Student: The target is a possible transcriptional regulator from Actinomycetes, perhaps one domain of it: MGGPSGVSERAFTRRFLREVGVSPAAWRLRARLLAAIPMLRSQPVTRVASTLGYASPAAFSFAFSREFGMAPSAAGRREDTHR

The starting antibody Fv, numbered sequentially along each chain, is: VH: QVQLVQSGAEVKKPGSSVKVSCKASGGTFSSNIISWVRQAPGQGLEWMGWIMAGSGTTNYAQKFQGRVIITADESSNTAYMELNSLKSEDTAVYYCAKEPPPRRIGGFMDYLGGFAIWGQGTMVTVSS VL: DIVLTQTPLSLPVSLGDQASISCRSSQSLLDARGDTSLHWYLQKPGQSPKLLIYKVSNRFSGVPDRFSGSGSGTDFTLKISRVEAEDLGVYFCSQLTDDGTFTFGAGTKLELK

Tutor: All structures and effects on binding here are computed, reflecting how a structure prediction model judges the interface, and none is measured.

Student: What does heavy-chain Y111P with light-chain D99E do?

Tutor: It gives a predicted loss. Heavy-chain Tyr111 in CDR-H3 lies against target Arg66 and hydrogen-bonds to the Ser65 backbone. Proline keeps the Arg66 contact but cannot donate that bond, and it constrains the loop. Light-chain Glu99 meets target Ala59 just as aspartate does, so proline is the likelier culprit, though it is not isolated.

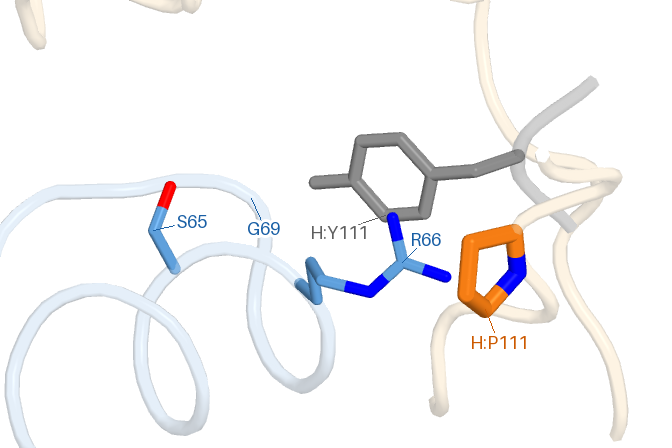
Heavy-chain Y111P near target Ser65, Arg66 and Gly69, with the old side chain gray, the new one orange and target residues blue. In every panel, a dashed line is a polar contact in that particular model; the text counts only contacts that most of the models share.

Student: And heavy-chain S55G with light-chain A32T?

Tutor: This candidate is predicted to be beneficial and becomes the parent sequence. In CDR-L1, the larger Thr32 extends alanine's faint contact with target Ala25 and Ala26 to Ser23 and Leu29. In CDR-H2, Gly55 only grazes target Ser73, but nearby heavy-chain Met52 gains target Ala71, and Thr57 gains target Ser61. Glycine may let that loop settle closer, although either mutation could be responsible.

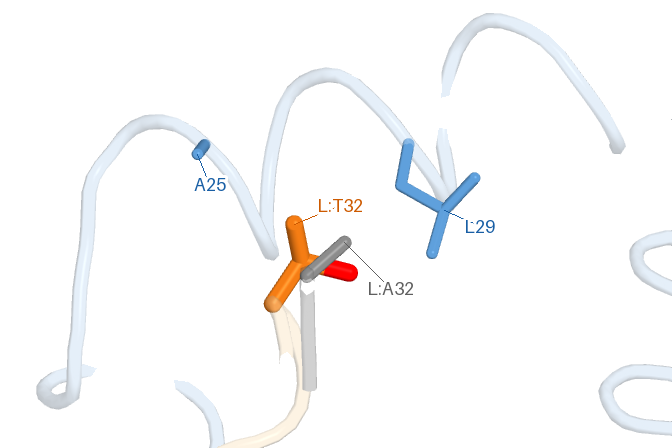
Light-chain A32T beside target Ala25 and Leu29.

Student: How about heavy-chain G54L with light-chain T32I/R33K/D98N?

Tutor: That is a large predicted loss, and the model cannot place the antibody reliably. In the parent, the heavy-chain Gly54 backbone bonds to target Ser73, while light-chain Arg33 rests on target Leu29 and forms a salt bridge with Glu67. Leucine might crowd the first site, or the shorter lysine weaken the second, but there are no dependable new contacts to check.

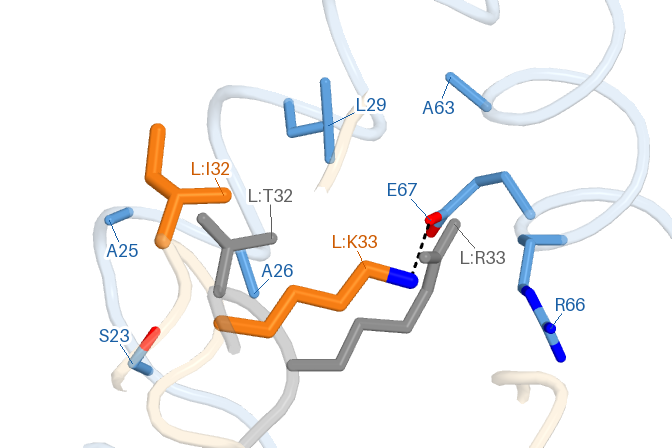
Light-chain R33K and T32I, with target residues including Ala25, Leu29 and Glu67.

Student: What happens with heavy-chain S31K and light-chain D99G?

Tutor: By the model, it is much less likely to bind. Heavy-chain Ser31 in CDR-H1 sits against target Met70, whereas lysine finds no lasting partner. Light-chain Gly99 retains only a trace of the contact with target Ala59. The antibody shifts, with heavy-chain Trp50 losing target Ala58 and Met52 losing target Ser61 and Ala71. The replaced side chains may help hold it in position.

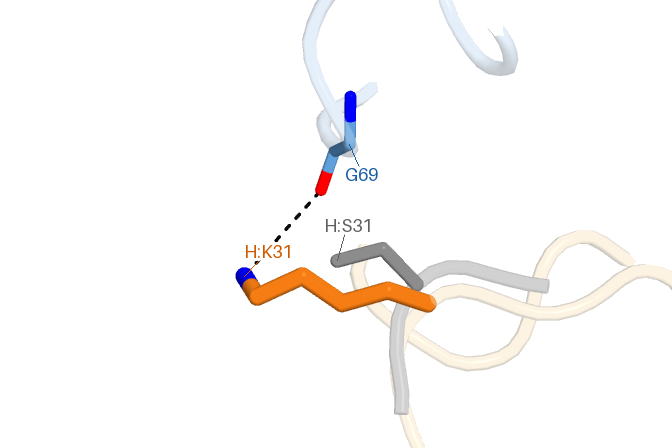
Heavy-chain S31K near target Gly69, with the old binder laid onto the new pose.

Student: What about heavy-chain G54S/T58N/Y111Q with light-chain D99W?

Tutor: The prediction is strongly deleterious. Heavy-chain Ser54 still bonds to target Ser73, and position 58 remains peripheral. Gln111 keeps target Arg66 but gives up the ring and the bond to Ser65. Light-chain Trp99, for all its bulk, only brushes target Ala59 and Phe62. Light-chain Arg33 also ends up near target Arg66, so repulsion between positive charges may contribute.

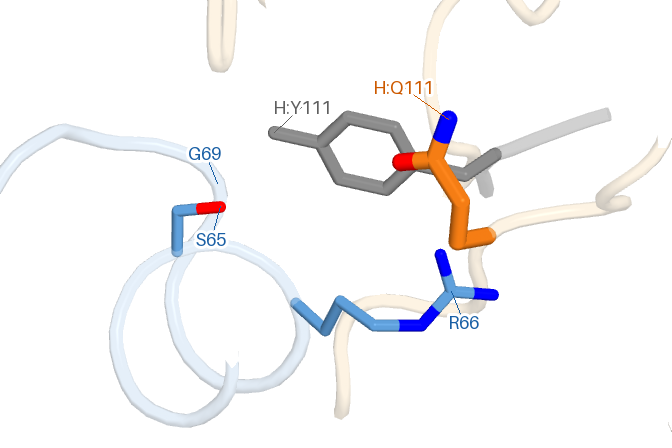
Heavy-chain Y111Q beside target Ser65, Arg66 and Gly69.

Student: How does heavy-chain T57I/G106F/M109Y/Y111F fare?

Tutor: It brings a predicted gain, and all these mutations enter the parent sequence. Ile57 adds target Pro57 to threonine's contacts with Ala58 and Ser61, suiting a largely nonpolar patch. Tyr109 lies against target Phe68 and Gly69, which methionine only skims. Phe111 covers target Ser65 and Arg66 without tyrosine's hydrogen bond, so that bond looks dispensable, at least here, where heavy-chain Asn32 gains one to Ser65. Phe106 makes no consistent contact. Better packing is a plausible reason, but no mutation can take sole credit.

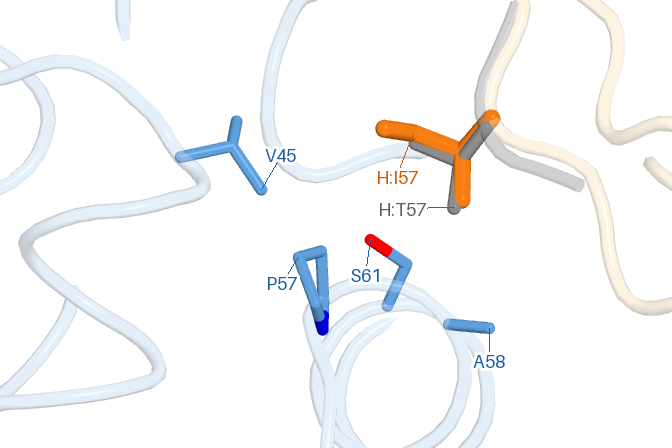
Heavy-chain T57I among target Val45, Pro57, Ala58 and Ser61.

Student: And heavy-chain I33V/Y109N/F111M with light-chain D99E?

Tutor: The model predicts a large loss. Heavy-chain Asn109 trades the ring's packing for contact with target Glu67 and bonds to the Glu67 and Phe68 backbone. Met111 keeps target Arg66 but loses Ser65. Heavy-chain Val33 meets target Phe62, and light-chain Glu99 still meets Ala59. The new hydrogen bonds apparently fail to make up for the missing aromatic surface.

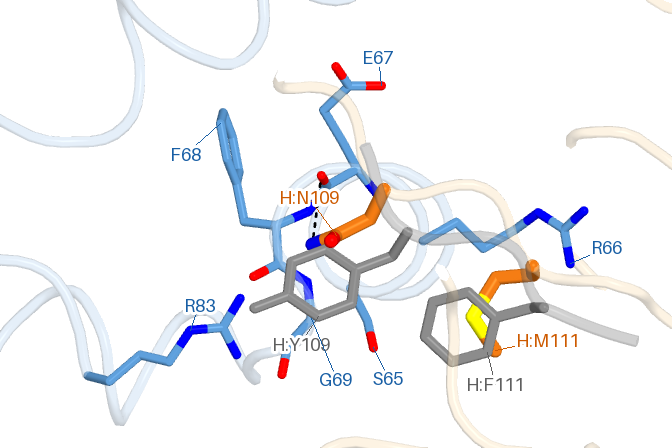
Heavy-chain Y109N and F111M along target Ser65 through Gly69, with Arg83 also drawn.

Student: What does heavy-chain N59L do alone?

Tutor: It is predicted to be deleterious. Both side chains at this CDR-H2 position contact target Ala58, and heavy-chain Ile33 even gains packing with target Phe62. The contacts do not explain the loss.

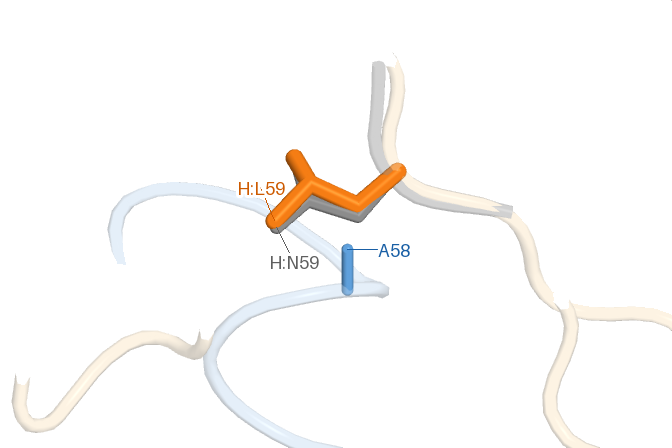
Heavy-chain N59L beside target Ala58.

Student: What about light-chain T32F/L96I?

Tutor: This candidate is less likely to bind, by the model. Light-chain Thr32 now rests on target Ala25 and Leu29, but phenylalanine keeps only Leu29, perhaps fitting the helix surface poorly. Ile96 in CDR-L3 preserves leucine's contact with target Phe62. The bond from heavy-chain Asn32 to target Ser65 also disappears.

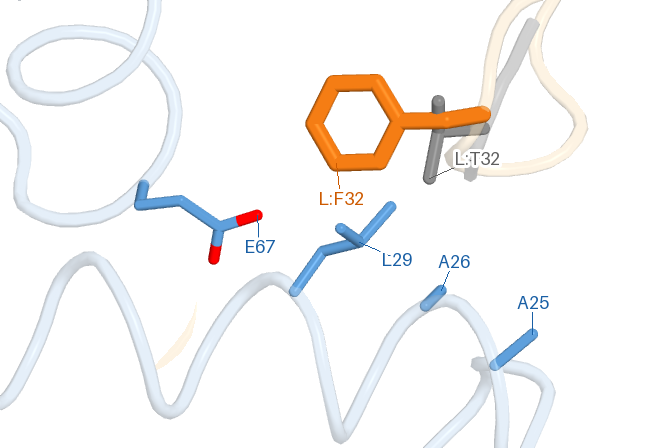
Light-chain T32F near target Ala25, Ala26, Leu29 and Glu67.

Student: And heavy-chain M52V?

Tutor: That alone causes a large predicted loss, leaving no trustworthy placement of the antibody. Met52 spans target Ser61 and Ser65 on a helix and Ala71 in the following loop. A short, branched valine probably cannot bridge them as the long, flexible methionine does.

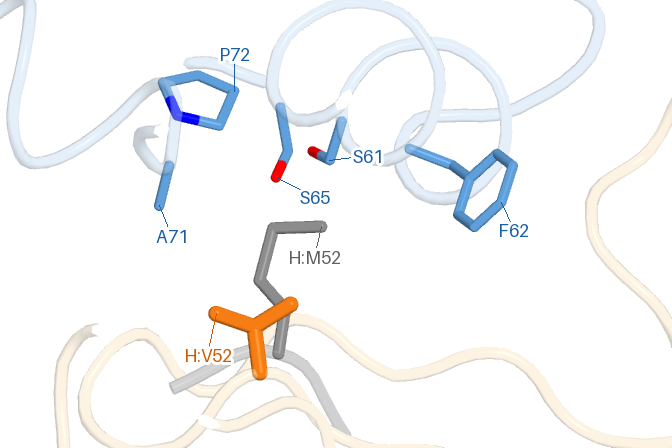
Heavy-chain M52V laid onto the earlier design's pose, near target Ser61, Phe62, Ser65, Ala71 and Pro72.

Student: How about heavy-chain G107E/F111E/G113Q with light-chain D98W?

Tutor: It is predicted to be strongly deleterious, with the binding position unresolved. In the parent, the heavy-chain Gly107 backbone bonds to target Arg30, and Phe111 covers target Ser65 and Arg66. Glutamates might seem suited to those arginines, but this combination removes a ring and replaces glycines that may shape CDR-H3. It also adds bulk at light-chain 98, on the fringe of target Phe62. The causes cannot be separated.

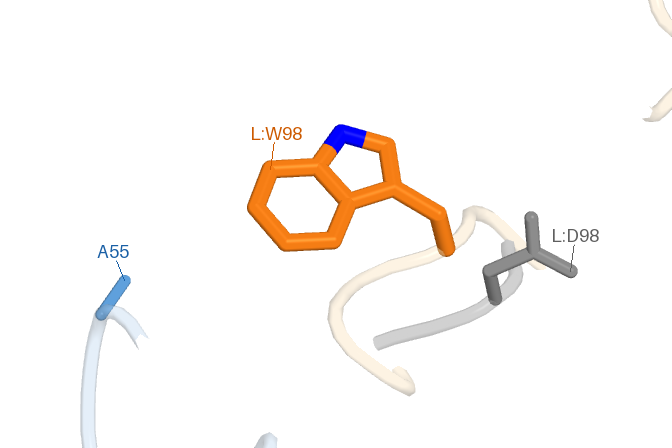
Light-chain D98W laid onto the earlier design's pose, near target Ala55.

Student: What comes of heavy-chain G54V/N59H with light-chain R33H/L96G?

Tutor: A predicted loss. Heavy-chain Val54 reaches target Ala71 but loses the bond to Ser73, while His59 keeps target Ala58. Light-chain His33 contacts target Ala26 and Leu29, yet offers Glu67 a hydrogen bond in place of a salt bridge. Light-chain Gly96 lets go of target Phe62, although light-chain Phe102 moves in. These substitute contacts seem not to repay what is lost.

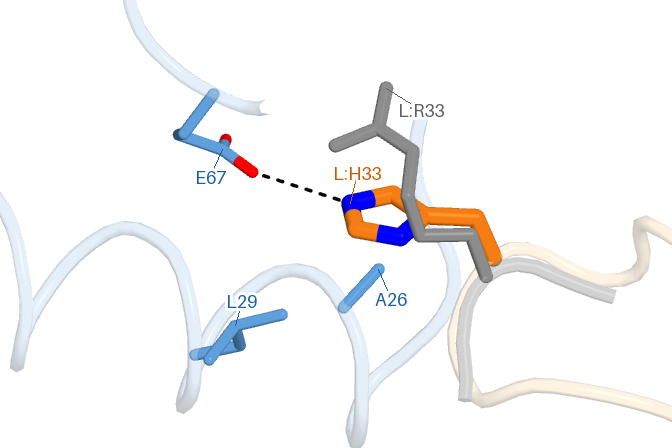
Light-chain R33H with target Ala26, Leu29 and Glu67.

Student: And heavy-chain G54D?

Tutor: By the model it is more likely to bind, and it joins the parent sequence. Asp54 keeps glycine's backbone bond to target Ser73, adds a side-chain bond to it, lies against Ala71 and forms a salt bridge with Arg77. Heavy-chain Ser31 also gains contacts with target Gly69 and Met70, though heavy-chain Asn32 loses Ser65. The negative charge probably matters, since leucine, serine and valine lack it, but those appear only alongside other mutations.

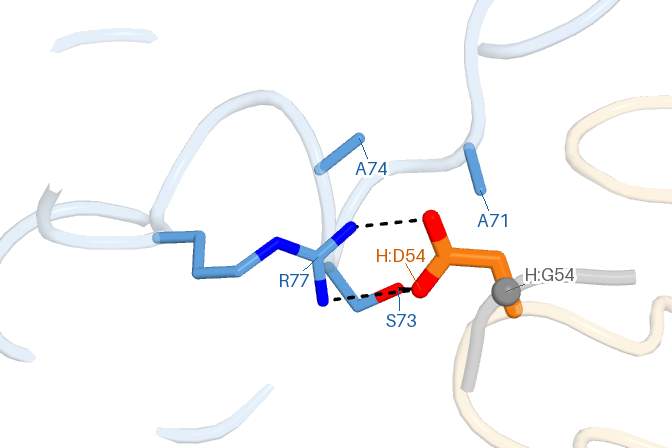
Heavy-chain G54D beside target Ala71, Ser73, Ala74 and Arg77.

Student: What does light-chain G100E do?

Tutor: The result is a large predicted loss. Gly100 in CDR-L3 only grazes target Phe62, whereas glutamate presses against Ala59 and Phe62, putting a charge on a nonpolar surface. Elsewhere, light-chain Thr32 loses target Leu29, and the bonds from light-chain Arg33 to target Ala63 and heavy-chain Ser31 to target Gly69 vanish. The added side chain may nudge the whole interface out of alignment.

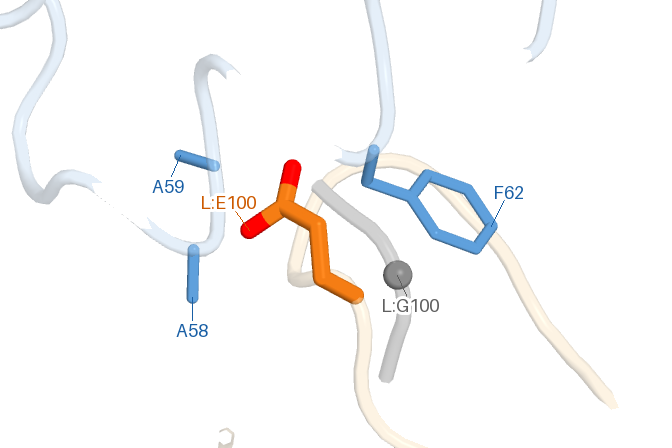
Light-chain G100E near target Ala58, Ala59 and Phe62.

Student: And heavy-chain T58W/N59W with light-chain T32F/D99W?

Tutor: It is far less likely to bind, by the model, which finds no convincing arrangement. In the parent, the heavy-chain positions face target Ala58, light-chain Thr32 faces target Ala25 and Leu29, and light-chain Asp99 faces target Ala59. These helix surfaces may offer too little room for so many large rings.

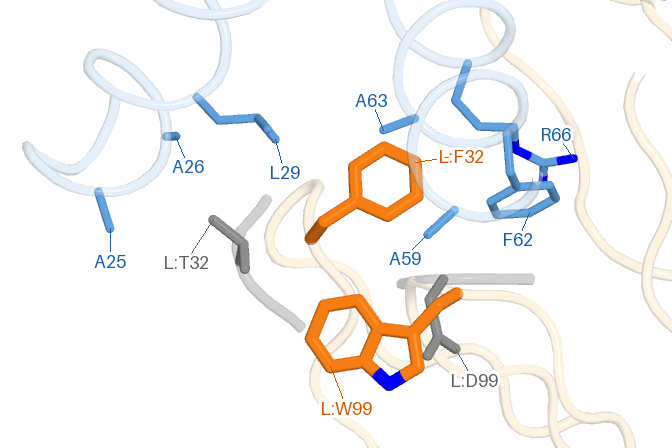
Light-chain T32F and D99W laid onto the earlier design's pose, with target residues including Ala25, Leu29, Ala59 and Phe62.

Student: Which candidate is best overall?

Tutor: The one carrying heavy-chain G54D/S55G/T57I/G106F/M109Y/Y111F and light-chain A32T. It shows a large predicted gain over the start, with a confidently modelled interface: VH: QVQLVQSGAEVKKPGSSVKVSCKASGGTFSSNIISWVRQAPGQGLEWMGWIMADGGITNYAQKFQGRVIITADESSNTAYMELNSLKSEDTAVYYCAKEPPPRRIFGFYDFLGGFAIWGQGTMVTVSS VL: DIVLTQTPLSLPVSLGDQASISCRSSQSLLDTRGDTSLHWYLQKPGQSPKLLIYKVSNRFSGVPDRFSGSGSGTDFTLKISRVEAEDLGVYFCSQLTDDGTFTFGAGTKLELK

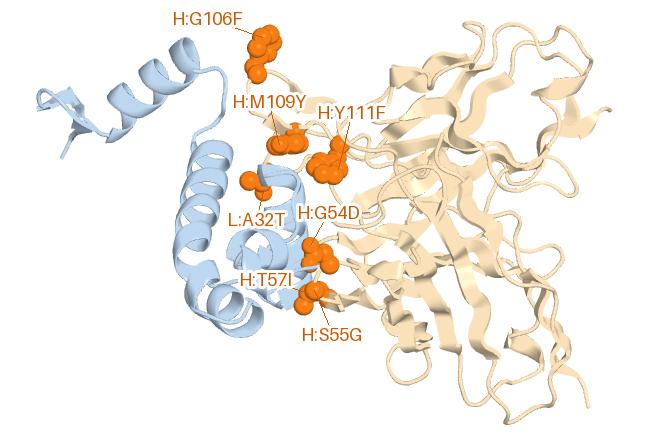
The final complex, target pale blue and binder pale orange, with side chains that differ from the start as orange spheres.

Student: So what does this target want from a binder?

Tutor: The predictions favor nonpolar cover for the helix from target Pro57 to Ser65, supplied by heavy-chain Ile33, Trp50, Ile57 and especially the long Met52, plus light-chain Leu96. They favor rings at heavy-chain 109 and 111 over target Ser65 to Gly69, though that evidence comes from combined mutations. Charges sit best opposite a partner: heavy-chain Asp54 with target Arg77, heavy-chain Glu99 with target Arg66, and light-chain Arg33 with target Glu67.

They also favor keeping heavy-chain Ser31, Gly55 and Asn59 and light-chain Thr32, Asp99 and Gly100, all small or modest in size. The changes to avoid are valine at heavy-chain 52, glutamate at light-chain 100 beside target Phe62, and, less certainly, large rings against the target's alanine-rich helix faces.